The target is a bacterial cupin type-2 domain-containing protein.

Target sequence: MIVRQAEVVPFDFYGLEIRDYTARQEGSSSVAEIIVPGGAGHPEAWSKRSDKYYYLISGQILFNIDGDPITLNAGDLCVIKKGQHFSYSNNSVEPARMILVHTPSFDLESEVIMEYKA

Starting nanobody, numbered sequentially along the chain: QVQLQESGGGLVQAGGSLRLSCAASGHIFETNPMGWFRQAPGKEREFVGAISNKFDATSYADSVKDRFTISRDNAKNTVYLEMNNLKPEDTAVYYCAAGKKGRGLVLGVDDADYWGQGTQVTVSS

Folding the sequences together gives this model.
């Protein structure tokens, strides 16, 4: 089975452009592509269910994982285990491109976004 | 007994604006992603825009991007479609849809489990 990029409708999440290649499939894992524009990022979040594997195709992303800052360069893999708190940002002007794998598969109800309290 | 009820359709001049509303039963609104589709005479039903039930993830068809805005009001269990700079090509029956629980967004006709009855939007030249 092949999922063609042109057939995947992208969506916006906090300024990220996301294509969920496995949205219409039952399976043990989910695979998405993420475009992170310059200056965009992901708010602090964690999963009740899934490990997350971020593979950086191009660009550079600063991750924060449980308070530990880590720079991800093209060709690197970042693994975020279930329950780990993470955020990330693209601090350059060029967009970054990543592949994201969830295992077990993505479930929206299992995702938690941490809100900043004033 | 899932119910999605669209309202706000009507006749509008080209260049004008219109806001559609979709009231959803509380259980569906809280648990299912919501979207808007439209069907012009003689055409297939096509995607317009979607919003997740949790967090503000959104998507828009290219033909309506930057003119249409989808939003939600959790206190009223209602999803809105704000349509600006309307064109005659936007003339269609507009449908509210709800997707499968646990999915992020309803991005195609096959992603929808529930449909409203539709509301007519007519844009005069």
């Amino acid at each position: 089975m092949i999922v063609r990029q042109a057939e995947v409708v992208p969506f916006d999440f906090y300024g990220l452009e996301i294509r969920d290649y496995t949205a219409r499939q039952e399976g043990s894992s989910s695979v998405a592509e993420i475009i992170v524009p310059g200056g965009a990022g992901h708010p602090e979040a964690w999963s009740k269910r899934s490990d997350k594997y971020y593979y950086l195709i191009s660009g550079q992303i600063l991750f924060n994982i449980d308070g530990d800052p880590i720079t991800l360069n093209a060709g690197d893999l970042c693994v975020i285990k279930k329950g780990q708190h993470f955020s990330y940002s693209n601090n350059s002007v060029e967009p970054a491109r990543m592949i994201l794998v969830h295992t077990p598969s993505f479930d929206l109800e299992s995702e938690v976004i941490m809100e900043y309290k004033a | 007994q899932v119910q999605l009820q669209e309202s706000g359709g009507g006749l509008v001049q080209a260049g004008g604006s219109l806001r559609l509303s979709c009231a959803a039963s509380g259980h569906i609104f809280e648990t299912n992603p919501m979207g808007w589709f439209r069907q012009a005479p003689g055409k297939e039903r096509e995607f317009v825009g979607a919003i997740s039930n949790k967090f503000d993830a959104t998507s828009y068809a290219d033909s309506v991007k930057d003119r249409f805005t989808i939003s939600r009001d959790n206190a009223k269990n209602t999803v809105y479609l704000e349509m600006n700079n309307l064109k005659p090509e936007d003339t269609a029956v507009y449908y509210c849809a709800a997707g499968k629980k646990g999915r992020g967004l309803v991005l195609g006709v096959d992603d929808a489990d529930y449909w409203g009855q539709g509301t007519q939007v007519t844009v005069s030249s």

Nothing here is measured: all structures and effects on binding are a model's predictions.

## Design 1

What happens with binder substitutions Ser59 to Arg and Asp111 to Glu? Ser59, in CDR2, hydrogen-bonds to the backbone of target Pro10 and lies against Phe11. Asp111, in CDR3, forms a salt bridge with target Arg24.

Prediction: The design ranks far worse than the start, which remains the incumbent, and cannot be placed reliably. Arginine may crowd serine's site, or the longer glutamate may misplace its charge.

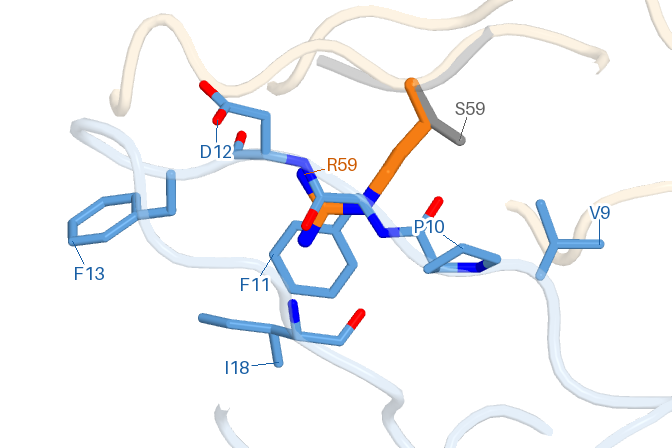
Ser59 to Arg overlaid on the earlier pose near target Pro10 and Phe11, with the old side chain gray, the new orange and target residues blue. Here and below, any dashes link polar atoms that lie close in one sampled model; a bond that most other predictions lack is treated as absent in the text.

## Design 2

What if Asp111 to Glu comes with Phe55 to Met instead? The binder's Phe55, in CDR2, nestles among target Phe13, Leu108, Glu111 and Ile113.

Prediction: The effect is strongly negative, with no dependable pose. Flexible methionine may fill this largely hydrophobic patch less well than a ring, though Glu111 in the binder is again a suspect.

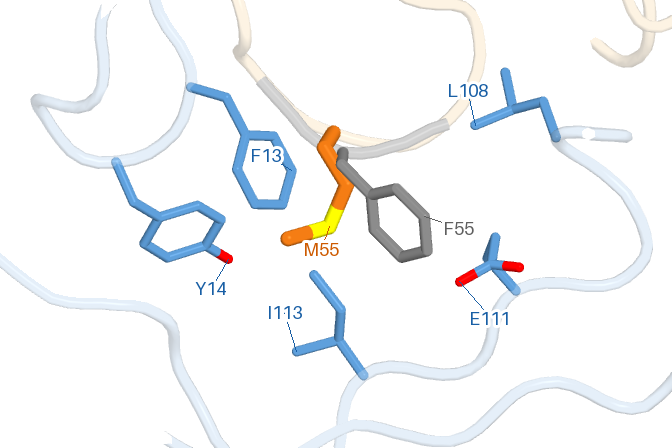
Phe55 to Met overlaid near target Phe13, Leu108 and Ile113.

## Design 3

How do Asp56 to His, Thr58 to Leu and Arg103 to Phe fare? Binder Asp56 grazes target Asp12, Thr58 pairs backbones with that residue, and Arg103 hydrogen-bonds to the backbone of target Ala23.

Prediction: This design comes out far behind, its placement uncertain. Phenylalanine cannot donate arginine's side-chain hydrogen bonds, and leucine may favor an extended backbone less than threonine does.

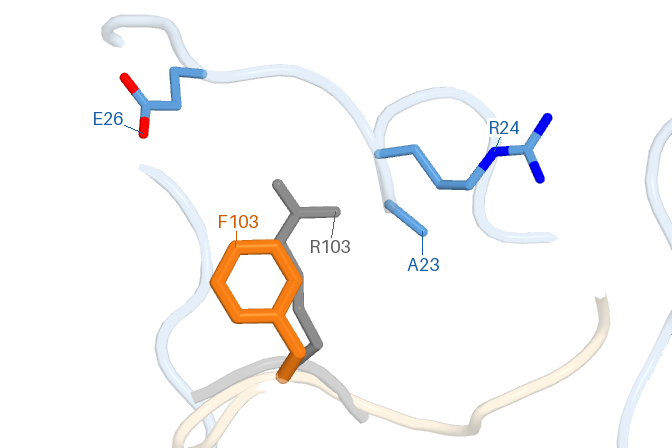
Arg103 to Phe beside target Ala23, Arg24 and Glu26.

## Design 4

What about Phe55 to Asp with Gly108 to Tyr? Binder Phe55 covers the patch around target Phe13, while Gly108, in CDR3, only brushes target Arg24.

Prediction: The pair is predicted to be very damaging, and no clear complex emerges. Aspartate would put a negative charge among hydrophobic groups and near target Glu111; tyrosine may also overfill glycine's place.

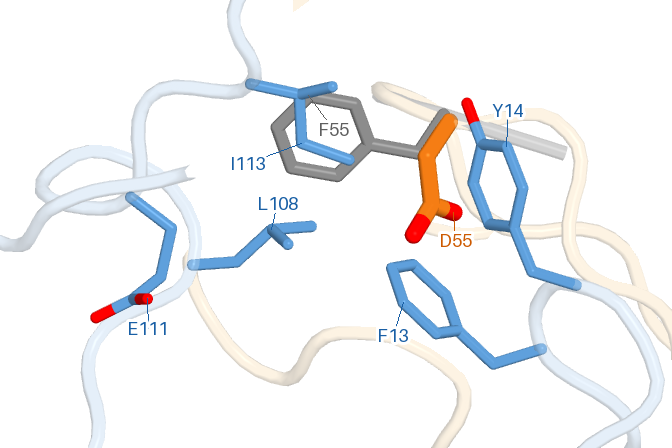
Phe55 to Asp overlaid near target Phe13, Leu108 and Glu111.

## Design 5

What follows from Asp111 to Ser and Asp113 to Lys? Binder Asp111 pairs with target Arg24, whereas Asp113 has no lasting contact with the target.

Prediction: Binding is predicted to diminish sharply, and the pose is unresolved. Removing two acids and adding a base may make CDR3 a poorer neighbor for the positive target Arg24.

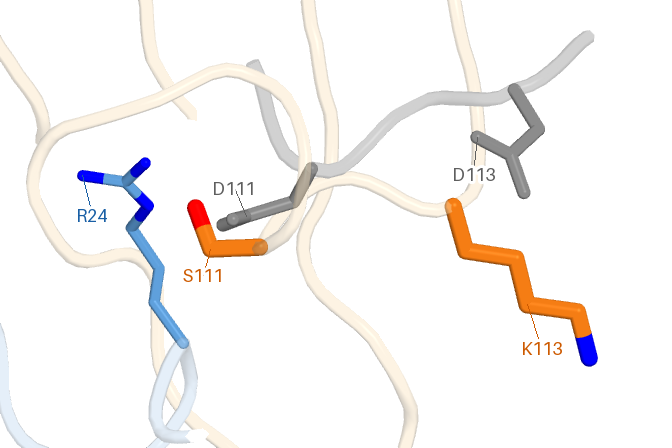
Asp111 to Ser and Asp113 to Lys, shown with target Arg24.

## Design 6

How does the binder respond to Ser52 to Arg, Ser59 to Leu and Gly102 to Asp? Ser52 skims target Leu108, Gly102 shares a backbone hydrogen bond with it, and Ser59 bonds to the backbone of target Pro10.

Prediction: It ranks much worse and finds no trustworthy pose. Each substitution enlarges a small residue close to the target, so crowding is plausible.

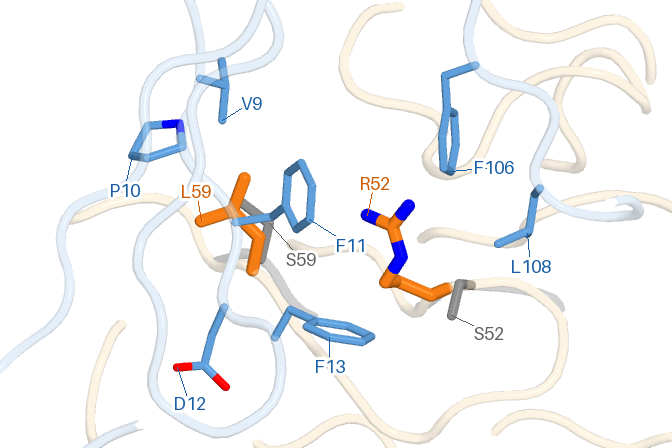
Ser59 to Leu and Ser52 to Arg overlaid near target Pro10, Phe11 and Leu108.

## Design 7

And Ser59 to Leu with Lys54 to Val? Binder Ser59 sits by target Pro10 and Phe11. Lys54 rests on target Leu108 and hydrogen-bonds to the backbone of target Glu111.

Prediction: The design falls far behind, without a credible placement. Both new side chains are nonpolar, so lost hydrogen bonds may explain it.

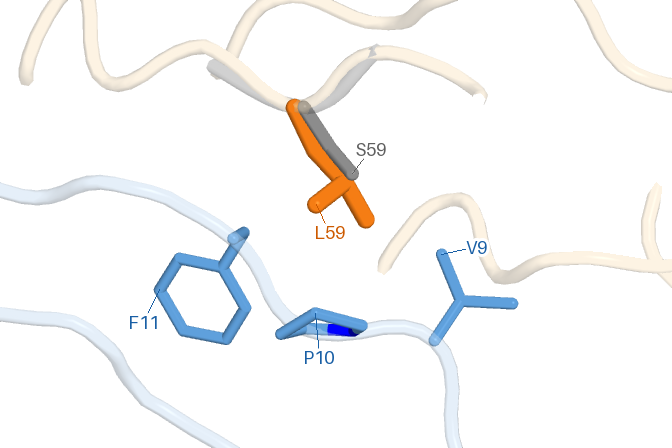
Ser59 to Leu overlaid near target Val9, Pro10 and Phe11.

## Design 8

What do Thr58 to Val and Leu105 to Tyr do? Binder Thr58 pairs backbones with target Asp12, and Leu105, in CDR3, leans on target Phe11.

Prediction: The design comes out ahead and becomes the incumbent. Val58, branched like threonine, keeps the backbone bond. Tyr105 still meets target Phe11, reaches Ala23 and Asp20, and hydrogen-bonds to the latter. That wider reach may explain the gain, though neither substitution is tried alone.

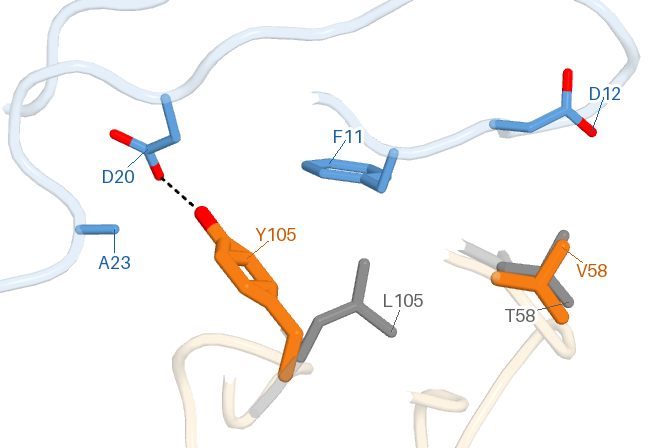
Leu105 to Tyr and Thr58 to Val with target Phe11, Asp12, Asp20 and Ala23.

## Design 9

Where do Phe55 to Thr and Val58 to Pro lead? Binder Phe55 now also touches target Tyr116, with a backbone hydrogen bond. Val58 holds the pairing with target Asp12.

Prediction: The effect is heavily negative, and the binder's position is unclear. Threonine offers much less hydrophobic surface, and proline lacks the backbone NH that such pairing can need.

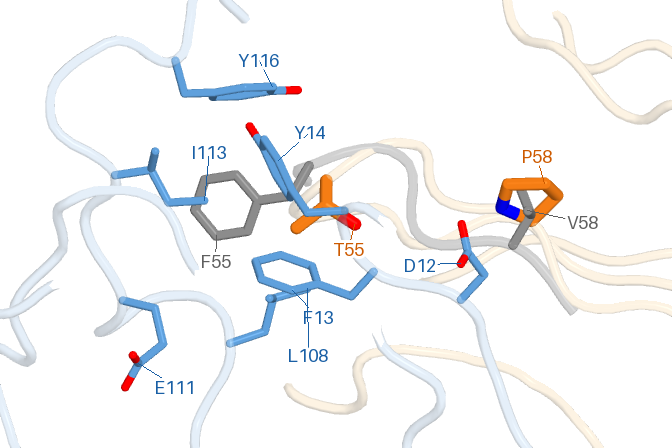
Phe55 to Thr and Val58 to Pro overlaid near target Asp12, Phe13 and Tyr116.

## Design 10

What comes of Asn53 to His together with Val58 to Thr, a reversion? Binder Asn53, in CDR2, hydrogen-bonds to target Glu109, and Val58 to the backbone of target Asp12.

Prediction: This design ranks better, so both substitutions carry forward. Those bonds persist. Binder Lys54 gains a bond to the backbone of target Leu108, and Tyr105 bonds to the backbone of target Ala23 and meets Arg24, while framework Phe47 leaves target Val9. The benefit may come from this subtle resettling.

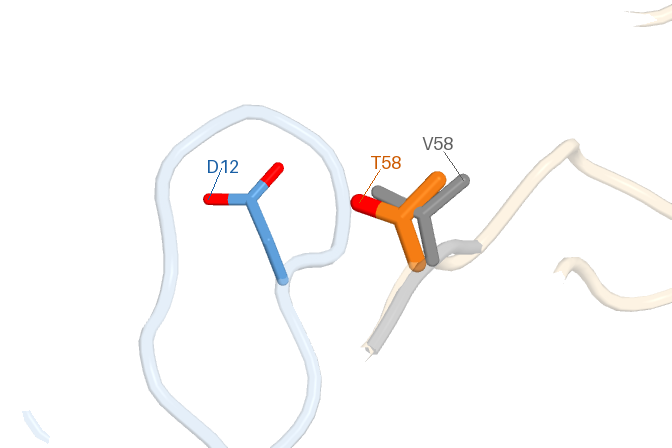
Val58 to Thr beside target Asp12.

## Design 11

How do Gly104 to Met and Asp113 to Lys compare with the incumbent? Binder Gly104 has only glancing contact with target Leu108, and Asp113 stays clear of the target.

Prediction: They are predicted to diminish binding and are dropped. Met104 reaches target Phe13 and Leu108, and Lys113 remains unengaged. Although CDR3 gains hydrogen bonds, binder Ala57, Thr58 and Ser59 lose contacts along target Pro10 to Asp12. That loss may outweigh the gains, but which substitution causes it is unclear.

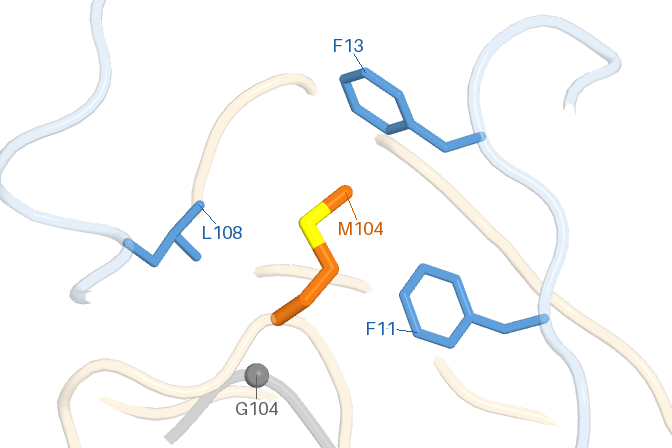
Gly104 to Met among target Phe11, Phe13 and Leu108.

## Design 12

What is the effect of Lys54 to Val with Tyr105 to Phe? Binder Lys54 bonds to the backbone of target Leu108, Glu109 and Glu111. Tyr105 lies against target Ala23 and Arg24, bonding to the former's backbone.

Prediction: The design ranks far worse, with no convincing pose. Tyrosine's hydroxyl is gone, but Val54 recurs from design 7, suggesting that lysine's reach toward the target backbone matters.

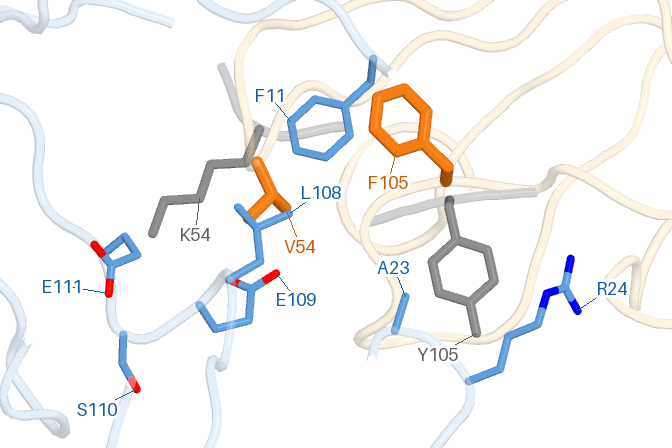
Tyr105 to Phe and Lys54 to Val overlaid near target Ala23, Arg24 and Leu108.

## Design 13

What if Gly104 to Met joins Tyr105 to Ile and Asp111 to Gln? Binder Gly104 hardly meets target Leu108, Tyr105 engages target Ala23 and Arg24, and Asp111 makes its salt bridge to Arg24.

Prediction: The trio is predicted to boost binding and gives the new incumbent. Met104 settles among target Phe11, Phe13, Phe106 and Leu108, Ile105 contacts Phe11, and Gln111 rests against Arg24 without a salt bridge. Binder His53 gains contact with target Leu108 and Phe47 regains Val9, while Lys54 loses some bonds. Filling the hydrophobic cluster probably helps, though design 11 shows that Met104 guarantees no gain.

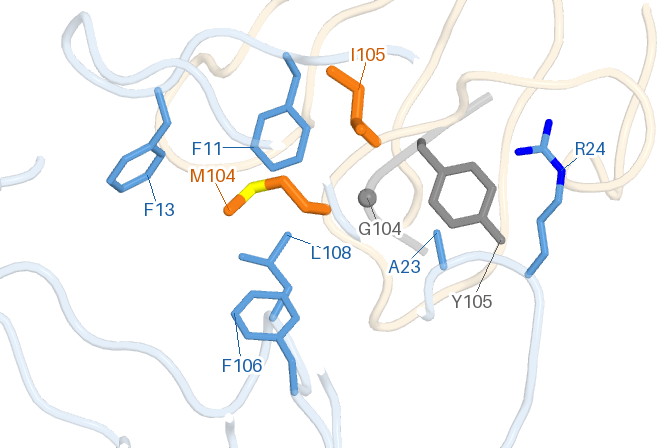
Gly104 to Met and Tyr105 to Ile with target Phe11, Phe13, Phe106 and Leu108.

## Design 14

How do the aromatic substitutions Thr58 to Trp and Ile105 to Phe perform? Binder Thr58 pairs with the backbone of target Asp12, and Ile105 touches target Phe11.

Prediction: They come out far behind. Both contacts survive, and Trp58 also lies against target Asp12. However, binder Phe55 trades target Tyr116 for Tyr14, and Ala57 loses target Phe11, suggesting that the added bulk displaces CDR2.

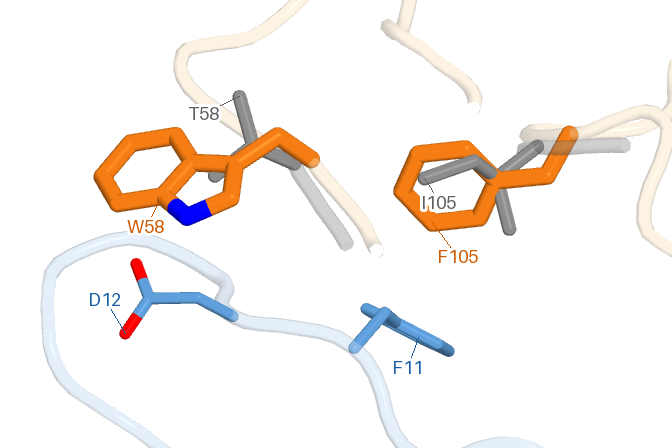
Thr58 to Trp and Ile105 to Phe beside target Phe11 and Asp12.

## Design 15

What about Phe55 to Val and Gly102 to Asn? Binder Phe55 spans target Phe13, Leu108, Glu111, Ile113 and Tyr116, while Gly102 pairs backbones with Leu108.

Prediction: The effect is negative. Val55 retains only target Phe13, and Asn102 exchanges the backbone bond for contact with target Glu109. Binder His53 loses its contacts, and Asp56 bonds to target Tyr14 but nears the like-charged Asp12. Valine seems too small for the patch, and asparagine may disturb CDR3.

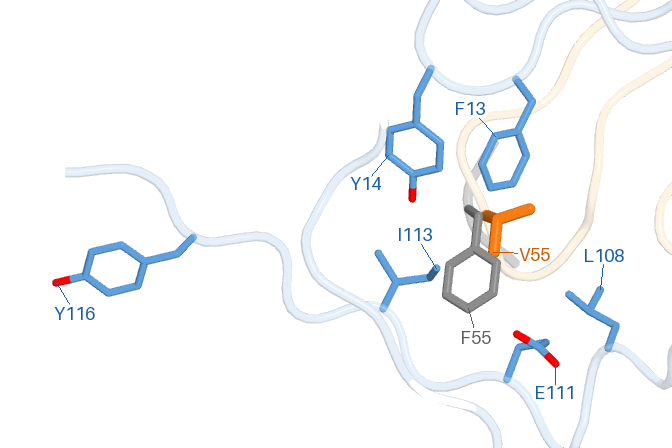
Phe55 to Val near target Phe13, Leu108, Ile113 and Tyr116.

## Design 16

What happens with Thr31 to Leu and Thr58 to Asn? Binder Thr31, in CDR1, lightly touches target Glu109, and Thr58 holds the backbone of target Asp12.

Prediction: The design ranks much worse, and the binder shifts. Leu31 makes no stable contact, Asn58 merely grazes target Val9, and His53 loses target Leu108 and Glu109. Asparagine favors strand geometry less than threonine or valine, which may undo the backbone pairing.

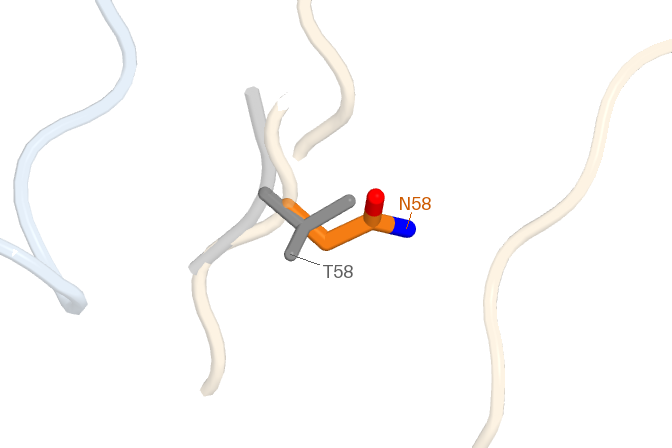
Thr58 to Asn, with the old binder laid onto the new pose and no target residue near enough to draw.

## Design 17

How does CDR3 take Gly102 to Leu, Gly108 to Asp and Asp110 to Gln? Binder Gly102 bonds to the backbone of target Leu108, Gly108 brushes target Arg24, and Asp110 now forms a salt bridge with Arg24.

Prediction: Binding is predicted to diminish greatly. Asp108 takes over the salt bridge as Gln110 disengages, but Leu102 loses the backbone bond. Binder Arg103 also loses its salt bridge with target Glu26, and Leu107 leaves target Val9. The loop may need glycine's flexibility at 102.

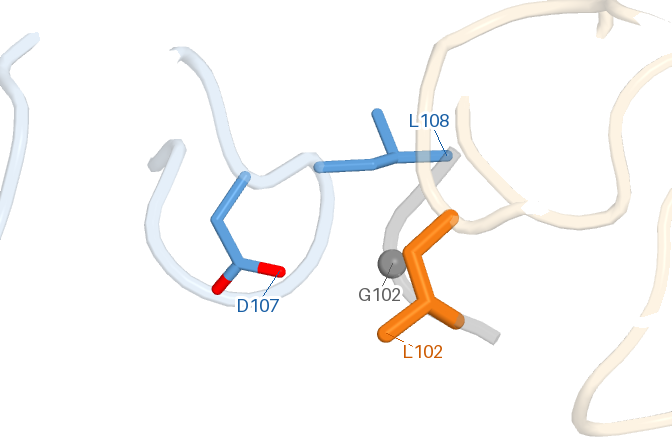
Gly102 to Leu beside target Asp107 and Leu108.

## Design 18

What results from Ala57 to Phe and Gly108 to Trp? Binder Ala57 fits against target Phe11 and Phe13, and Gly108 sits at the edge of target Arg24.

Prediction: The pair is predicted to be highly damaging. Phe57 keeps alanine's partners, and Trp108 reaches target Val8, Val9, Ala23 and Arg24 and bonds to the backbone of Glu7. Yet binder Met104 loses target Phe13 and Leu108, so the large rings may pry open the hydrophobic center.

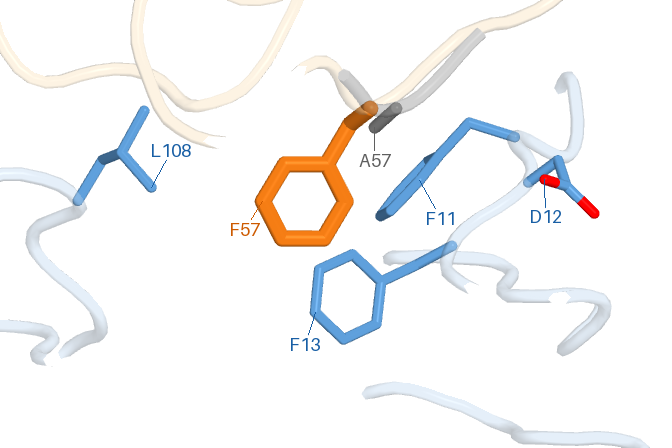
Ala57 to Phe among target Phe11, Phe13 and Leu108.

## What the target wants

Design 13 is the best overall, ranking far better than the start with a confidently predicted interface. It carries Asn53 to His, Gly104 to Met, Leu105 to Ile and Asp111 to Gln.

Final sequence: QVQLQESGGGLVQAGGSLRLSCAASGHIFETNPMGWFRQAPGKEREFVGAISHKFDATSYADSVKDRFTISRDNAKNTVYLEMNNLKPEDTAVYYCAAGKKGRMIVLGVDQADYWGQGTQVTVSS

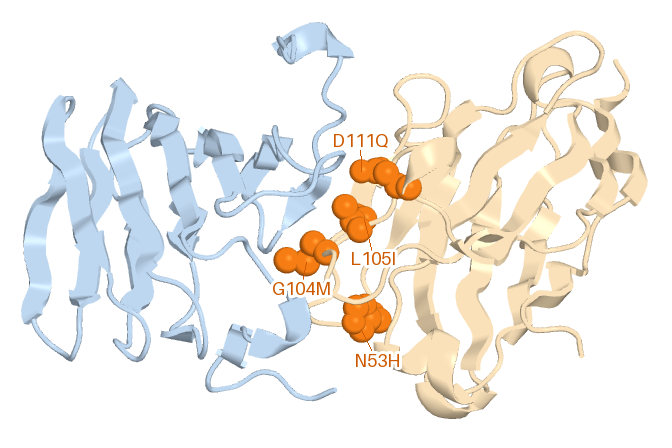
The final complex, target pale blue and binder pale orange, with side chains that differ from the start as orange spheres.

The predictions favor hydrophobic cover for target Phe11, Phe13, Phe106 and Leu108: an aromatic ring at binder position 55, a flexible methionine at 104, a small alanine at 57 and isoleucine at 105. Binder Phe47 and Leu107 cover target Val9.

Around this center they favor hydrogen bonds, from binder His53 to target Glu109 and from Ser59 to the backbone of target Pro10, along with backbone pairing by threonine or valine at 58 and glycine at 102. Lysine's long side chain suits 54. At the rim, binder Arg103 and Asp110 complement target Glu26 and Arg24, so 111 can be neutral glutamine.

They disfavor smaller or nonaromatic residues at 55, valine at 54, and added bulk at 57, 58, 59, 102 and 108, especially where new contacts cost central ones. Because every design combines substitutions, these preferences for individual positions remain inferences.